Mutating a nanobody against a bacterial DUF1569 protein

The target, a bacterial DUF1569 domain-containing protein: MKNLFNHTDTSEILDRVEHLKPTARRLWGKMEVAQMLAHCSVTLQMANSEKNLPRTFLGCIFGRMAQKEYFNEKPFAQNVPSDKHLKIADERDFAAEKQRLITYIKKFQTAGENGATKHPHPFFGELTPTTWGVGMHKHLDHHLRQFGV

The starting nanobody, numbered sequentially along the chain: QVQLVESGGGLVQAGDSLTLSCAASGRTISNYAMGWFRQHPGKEREFVASIISSGGSTYYADSVKGRFTISRDDVKNMVYLQMNSLKPEDTAVYYCAAIPIGGPDAPFFPLQYWGQGTQVTVSS

Modelled complex:
Amino acid sequence: MKNLFNHTDTSEILDRVEHLKPTARRLWGKMEVAQMLAHCSVTLQMANSEKNLPRTFLGCIFGRMAQKEYFNEKPFAQNVPSDKHLKIADERDFAAEKQRLITYIKKFQTAGENGATKHPHPFFGELTPTTWGVGMHKHLDHHLRQFGV
Amino acid sequence: QVQLVESGGGLVQAGDSLTLSCAASGRTISNYAMGWFRQHPGKEREFVASIISSGGSTYYADSVKGRFTISRDDVKNMVYLQMNSLKPEDTAVYYCAAIPIGGPDAPFFPLQYWGQGTQVTVSS
């Protein structure tokens, strides 16, 4: 599986982000491109220990067994509902959000495995640095494909 | 929005068997982990059984292991709980739950959907 700690895999992701244009159209879902960029920045804030959330009750029950369904080679399904707290609904500036996401991706990769958050994932619980790297790559890949890059 | 409706509850004798059904509508359950929970009078809901996907792993609370079996039919959009060798302590309201797991974002802030519950009463 590709991994956001791997230099080649990160360079590929960054190149795809650089190819995004403010006029890019989504292939599914409801986000505009700048909102998608902001959304991805939130997940990287969590991975970089800049945003920490408490464990959920259902995470304590389902989280460990659900890791297998998430951290694999199978592409994510489109249009699966998520919590409104991850929704970015306001208008966002494309250039600012693009630069912000690039900064977070580079921060995550440069910090390396030792810099990955030690805080448990709110749903999955404790993750290894490798699992954080795979998860962040897979999440970015999904949303980049959502916008055709 | 997935909506869940439980059925199959009722009054039975200790040692009897009962099958609960959970009918899902609005969305296919193929991207959802499914579970059964129960609530005894005056207590919080407790986990009973879960099934992550069609043909996937199943998990059971220790108190029901070997007696209860969870299954799912993603084509019919149904989840089942086969309850054998019922005991009075199994008396509770049983709830079906769905947790989206197939998408990129659901695990960070998981939504959960619950049915209305169905009463199971096991007399001694």

All structures and effects on binding described here were predicted by computer, not measured.

Round 1 introduced Y59R+P110D, and the modelled interface improved greatly. In CDR2, Arg59 kept the contact that Tyr59 had made with target Met65 and added a hydrogen bond to the backbone of target Ile61, as a long, flexible donor can. In CDR3, Pro110 had rested against target Phe123, whereas Asp110 only grazed target Asp83. Neither mutation was tested alone, so the credit could not be divided. Both entered the parent sequence.

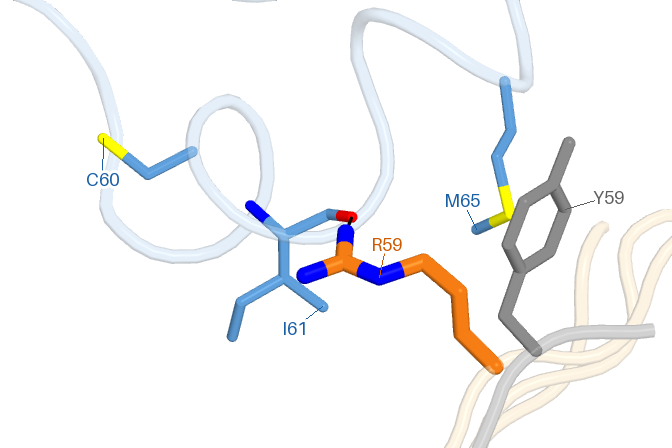
Y59R beside target Cys60, Ile61 and Met65, with the old side chain gray, the new one orange and target residues blue. Throughout, dashed lines are the polar contacts of just the one model drawn; a bond that most other predictions lack is treated as absent in the text.

In round 2, F109R left predicted binding about the same. Phe109 in CDR3 had touched target Asp83 and Leu86, while arginine hydrogen-bonded to target His85 and, through its backbone, to Asp83. Binder Pro107 meanwhile lost target Tyr70 and Phe124, which may have offset those bonds. The parent sequence was retained.

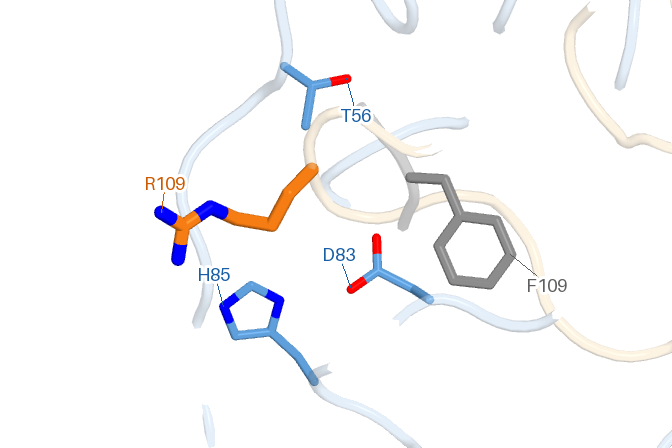
F109R with target Thr56, Asp83 and His85, the old binder overlaid on the new pose.

Round 3 tried S53T+A106V, which the calculation neither favored nor disfavored. Thr53 in CDR2 leaned on target Glu69, which serine had hardly reached. Val106 in CDR3 met target Tyr70, Phe123 and Phe124, where alanine had had no stable partner, but binder Pro107 lost Tyr70. The pair was dropped.

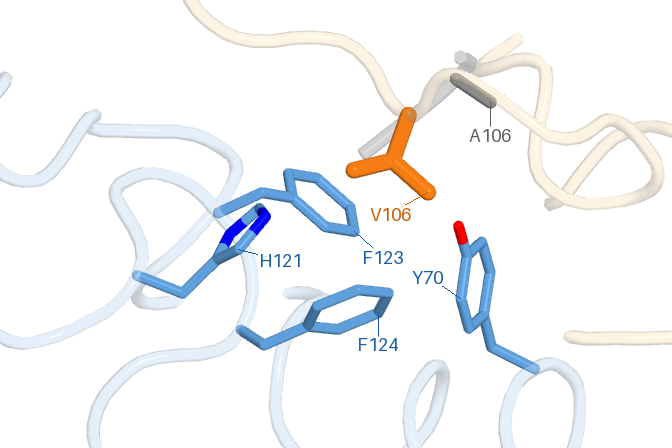
A106V with target Tyr70, His121, Phe123 and Phe124.

Round 4 tested A106V alone, and the design performed on a par with the parent sequence in silico. Valine reached the same aromatic residues, while neighboring Pro107 gave up target Tyr70 and Phe124. The larger side chain apparently took over existing packing instead of adding to it, and it was not kept.

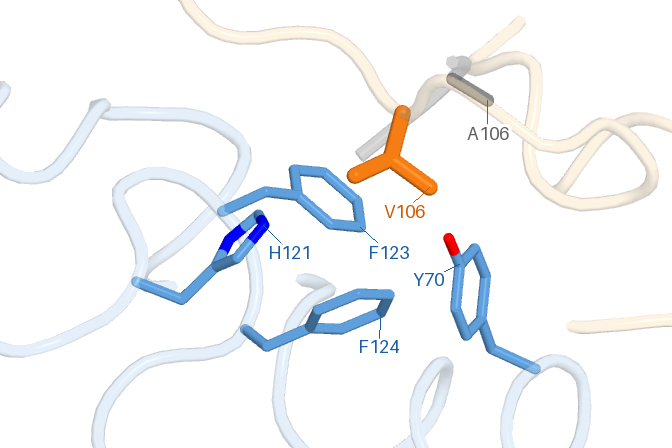
A106V on its own, near target Tyr70, His121, Phe123 and Phe124.

I99E, in round 5, gave a far poorer predicted binder. Ile99 in CDR3 had nestled against target Leu58, Phe62 and Phe123, and with glutamate the nanobody could not be placed reliably. A carboxylate among these nonpolar groups would probably lose its water without finding a polar partner. Isoleucine stayed.

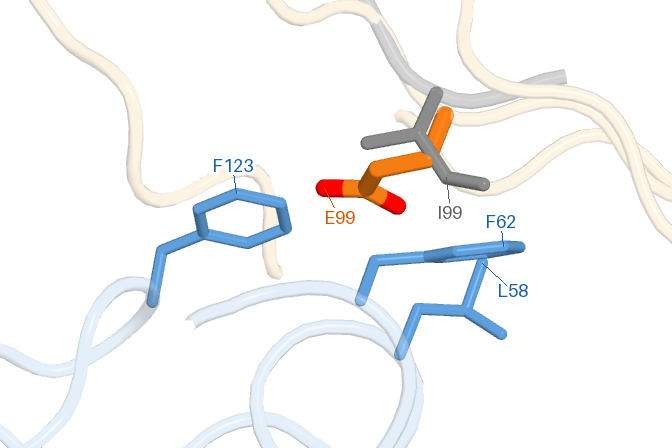
I99E with target Leu58, Phe62 and Phe123.

Round 6 made S50N, which was predicted to boost binding greatly. Ser50 in CDR2 had touched target Phe62, and the longer asparagine reached Met65 as well. Binder Ile101 also traded target Glu69 for Ala66 and Phe123, better companions for a nonpolar side chain. Asn50 showed no hydrogen bond to the target, so closer packing seemed the likelier explanation. S50N joined Y59R+P110D in the parent sequence.

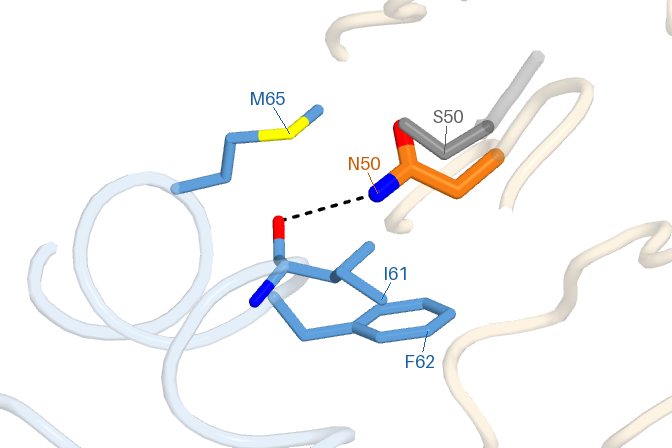
S50N with target Ile61, Phe62 and Met65.

With L111I in round 7, the modelled interface was essentially as good as before. Leu111 in CDR3 had lain against target Ser82 and Lys84, whereas isoleucine touched His85, and binder Arg27 lost its hydrogen bond to the backbone of target Asn79. The position seemed to tolerate a differently branched aliphatic group, but leucine was retained.

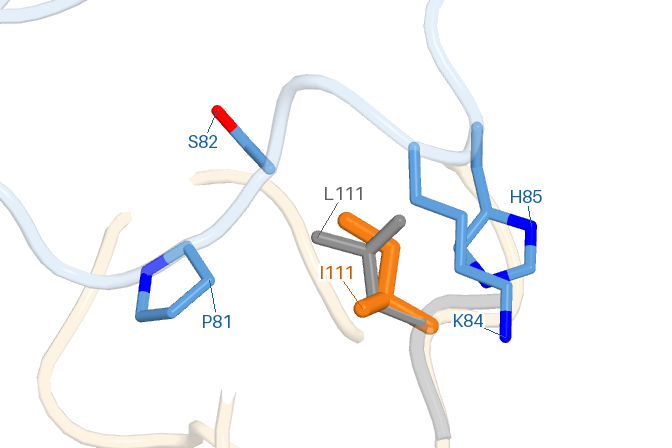
L111I with target Pro81, Ser82, Lys84 and His85.

Round 8 combined I101N+D105E in CDR3 and was strongly disfavored by the calculation. Ile101 had contacted target Ala66 and Phe123, and Asp105 had hydrogen-bonded to target His39, His139 and His143. The variant had no dependable binding pose. Asparagine may have spoiled the nonpolar contact, or glutamate may have been too long for the histidine cluster, but the two effects could not be separated. Both mutations were discarded.

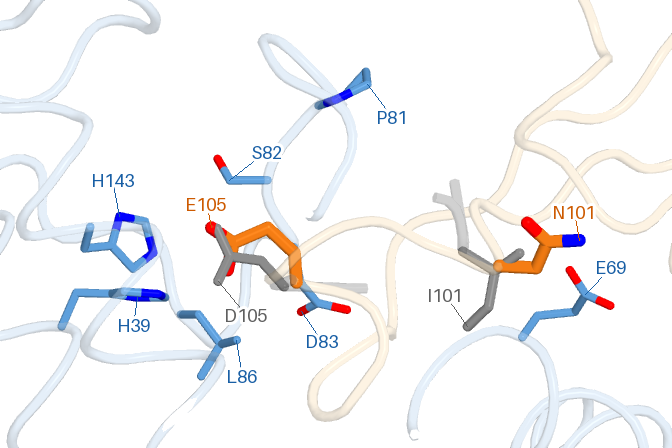
I101N+D105E with target His39, Glu69, Pro81, Ser82, Asp83, Leu86 and His143.

In round 9, I99E+P107G underperformed badly in silico, leaving the pose uncertain, and was rejected. Besides putting a charge in place of Ile99, it removed the CDR3 proline ring that had sat against target Tyr70, Phe123 and Phe124. Glycine might also loosen the loop, but I99E alone had been very damaging in an earlier parent sequence, so little could be concluded about P107G.

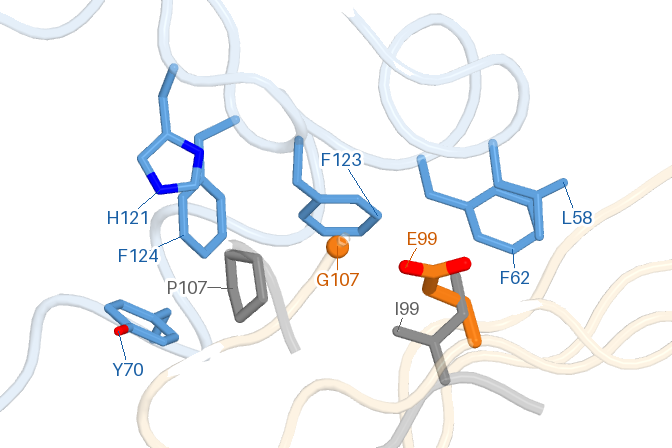
I99E+P107G with target Leu58, Phe62, Tyr70, His121, Phe123 and Phe124.

Round 10 brought Y32F in CDR1, and the modelled interface deteriorated. Both rings touched target Pro81, so the local contact did not explain the result. Farther away, binder Ile101 lost target Phe123 and binder Asp105 lost its hydrogen bond to target His143, hinting that the hydroxyl helped position CDR3. Tyrosine was kept.

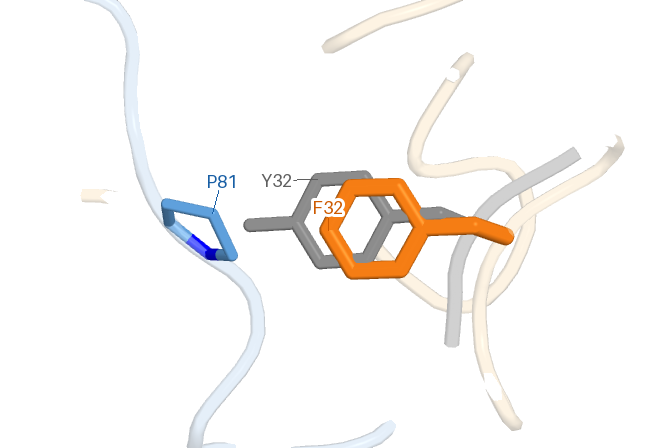
Y32F beside target Pro81.

L111E, in round 11, was predicted to diminish binding sharply. Glutamate made no lasting contact where leucine had met target Ser82 and Lys84, and binder Asp105 lost its bond to target His143. The charged group may have preferred solvent or been repelled by target Asp83. The mutation was discarded.

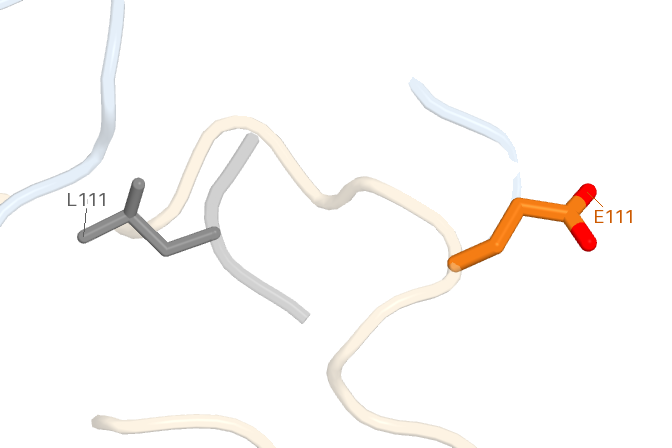
L111E, with the old binder overlaid on the new pose and no target residue near enough to draw.

Round 12 paired P100R+F109V in CDR3, yielding a poorer predicted binder. Arg100 touched target Val80 as proline had. Phe109 in this parent sequence had lain against target His39, Val42, Thr43 and His85, whereas valine made only a backbone hydrogen bond to Asp83. The pose shifted, and CDR1 lost contacts with target Asn79, Val80 and Pro81. Losing either the rigid proline or the bulky ring could have been responsible, and neither mutation was kept.

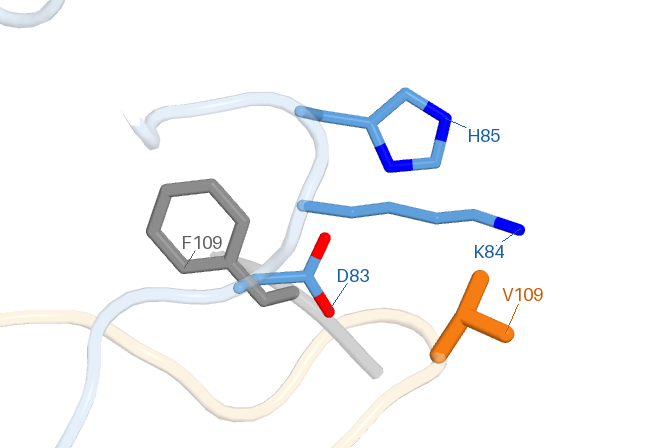
F109V with target Asp83, Lys84 and His85, the old binder overlaid on the new pose.

The calculation heavily disfavored L111H in round 13, so leucine remained. Histidine touched target Pro81, Ser82 and Asp83 and hydrogen-bonded to the Ser82 backbone, but it gave up leucine's contact with Lys84. Binder Tyr32, Ile101 and Pro104 lost target Pro81, Ala66 and His139, respectively. Taken with the isoleucine and glutamate variants, this suggested that aliphatic character mattered more here than an added hydrogen bond.

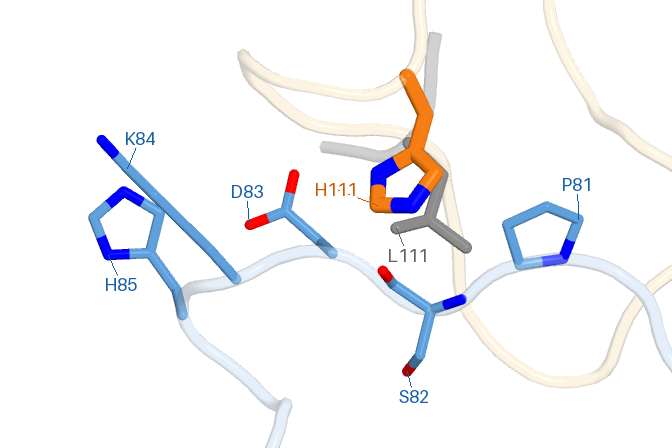
L111H with target Pro81, Ser82, Asp83, Lys84 and His85.

Round 14 tried F108W in CDR3, with no appreciable change in predicted binding. Phe108 had occupied a pocket lined by target Thr43, Met46, His121 and Met136. Tryptophan kept these contacts, reached target Trp132 and hydrogen-bonded to target Tyr70, while binder Pro104 lost target His139. The pocket appeared to accept a larger ring without rewarding it, and the parent sequence stood.

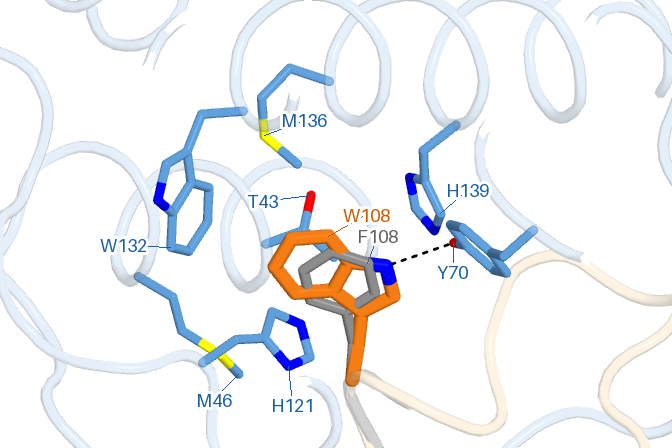
F108W with target Thr43, Met46, Tyr70, His121, Trp132, Met136 and His139.

In round 15, N31T+F108N made the modelled interface deteriorate severely. Thr31 in CDR1 still touched target Val80 but lacked the hydrogen bond from Asn31 to target Asn79. Asn108 left the pocket that phenylalanine had filled and touched only target Leu86. Emptying a largely nonpolar pocket was a plausible cause, although neither mutation was isolated. Both were dropped.

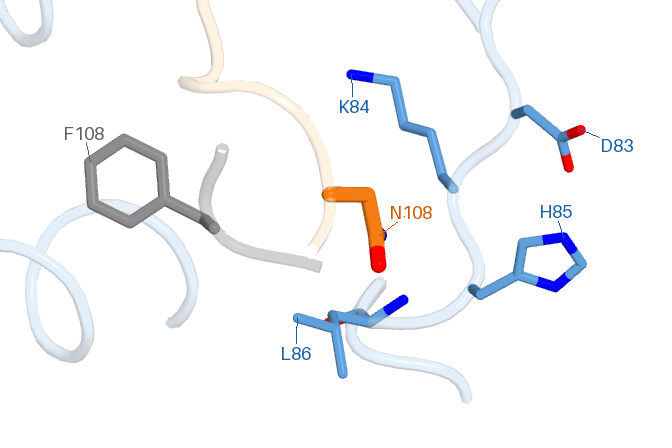
F108N with target Asp83, Lys84, His85 and Leu86, the old binder overlaid on the new pose.

The best design overall came from round 6 and carried S50N+Y59R+P110D. It was a far better predicted binder than the starting nanobody, with a confidently modelled interface.

Its sequence: QVQLVESGGGLVQAGDSLTLSCAASGRTISNYAMGWFRQHPGKEREFVANIISSGGSTRYADSVKGRFTISRDDVKNMVYLQMNSLKPEDTAVYYCAAIPIGGPDAPFFDLQYWGQGTQVTVSS

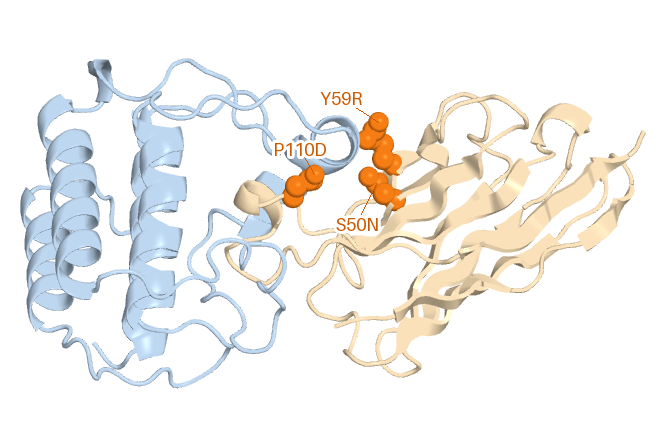
The final complex, with the target pale blue, the binder pale orange and the side chains that differ from the start as orange spheres.

The predictions favored a binder that covered the target's nonpolar patch at Leu58, Ile61, Phe62, Met65 and Phe123. Hydrophobic Ile99 and Ile101 served there, alongside framework Phe37 and Phe47. Asparagine outperformed serine at binder position 50, and Arg59, favored together with Asp110, bonded to the target backbone.

Elsewhere, the favored design placed binder Asp105 among target His39, His139 and His143, Pro107 against the target's aromatic residues, and a large ring at position 108 in the pocket by target Met46 and Met136. The evidence that these were needed came only from paired mutations. Single mutations supported tyrosine at binder position 32 and leucine or isoleucine at 111.

The calculations argued against glutamate at binder position 99, glutamate or histidine at 111, and removing the hydroxyl at 32. Extra bulk at 106 or 108 and arginine at 109 brought no predicted benefit, as new contacts there came with the loss of existing ones.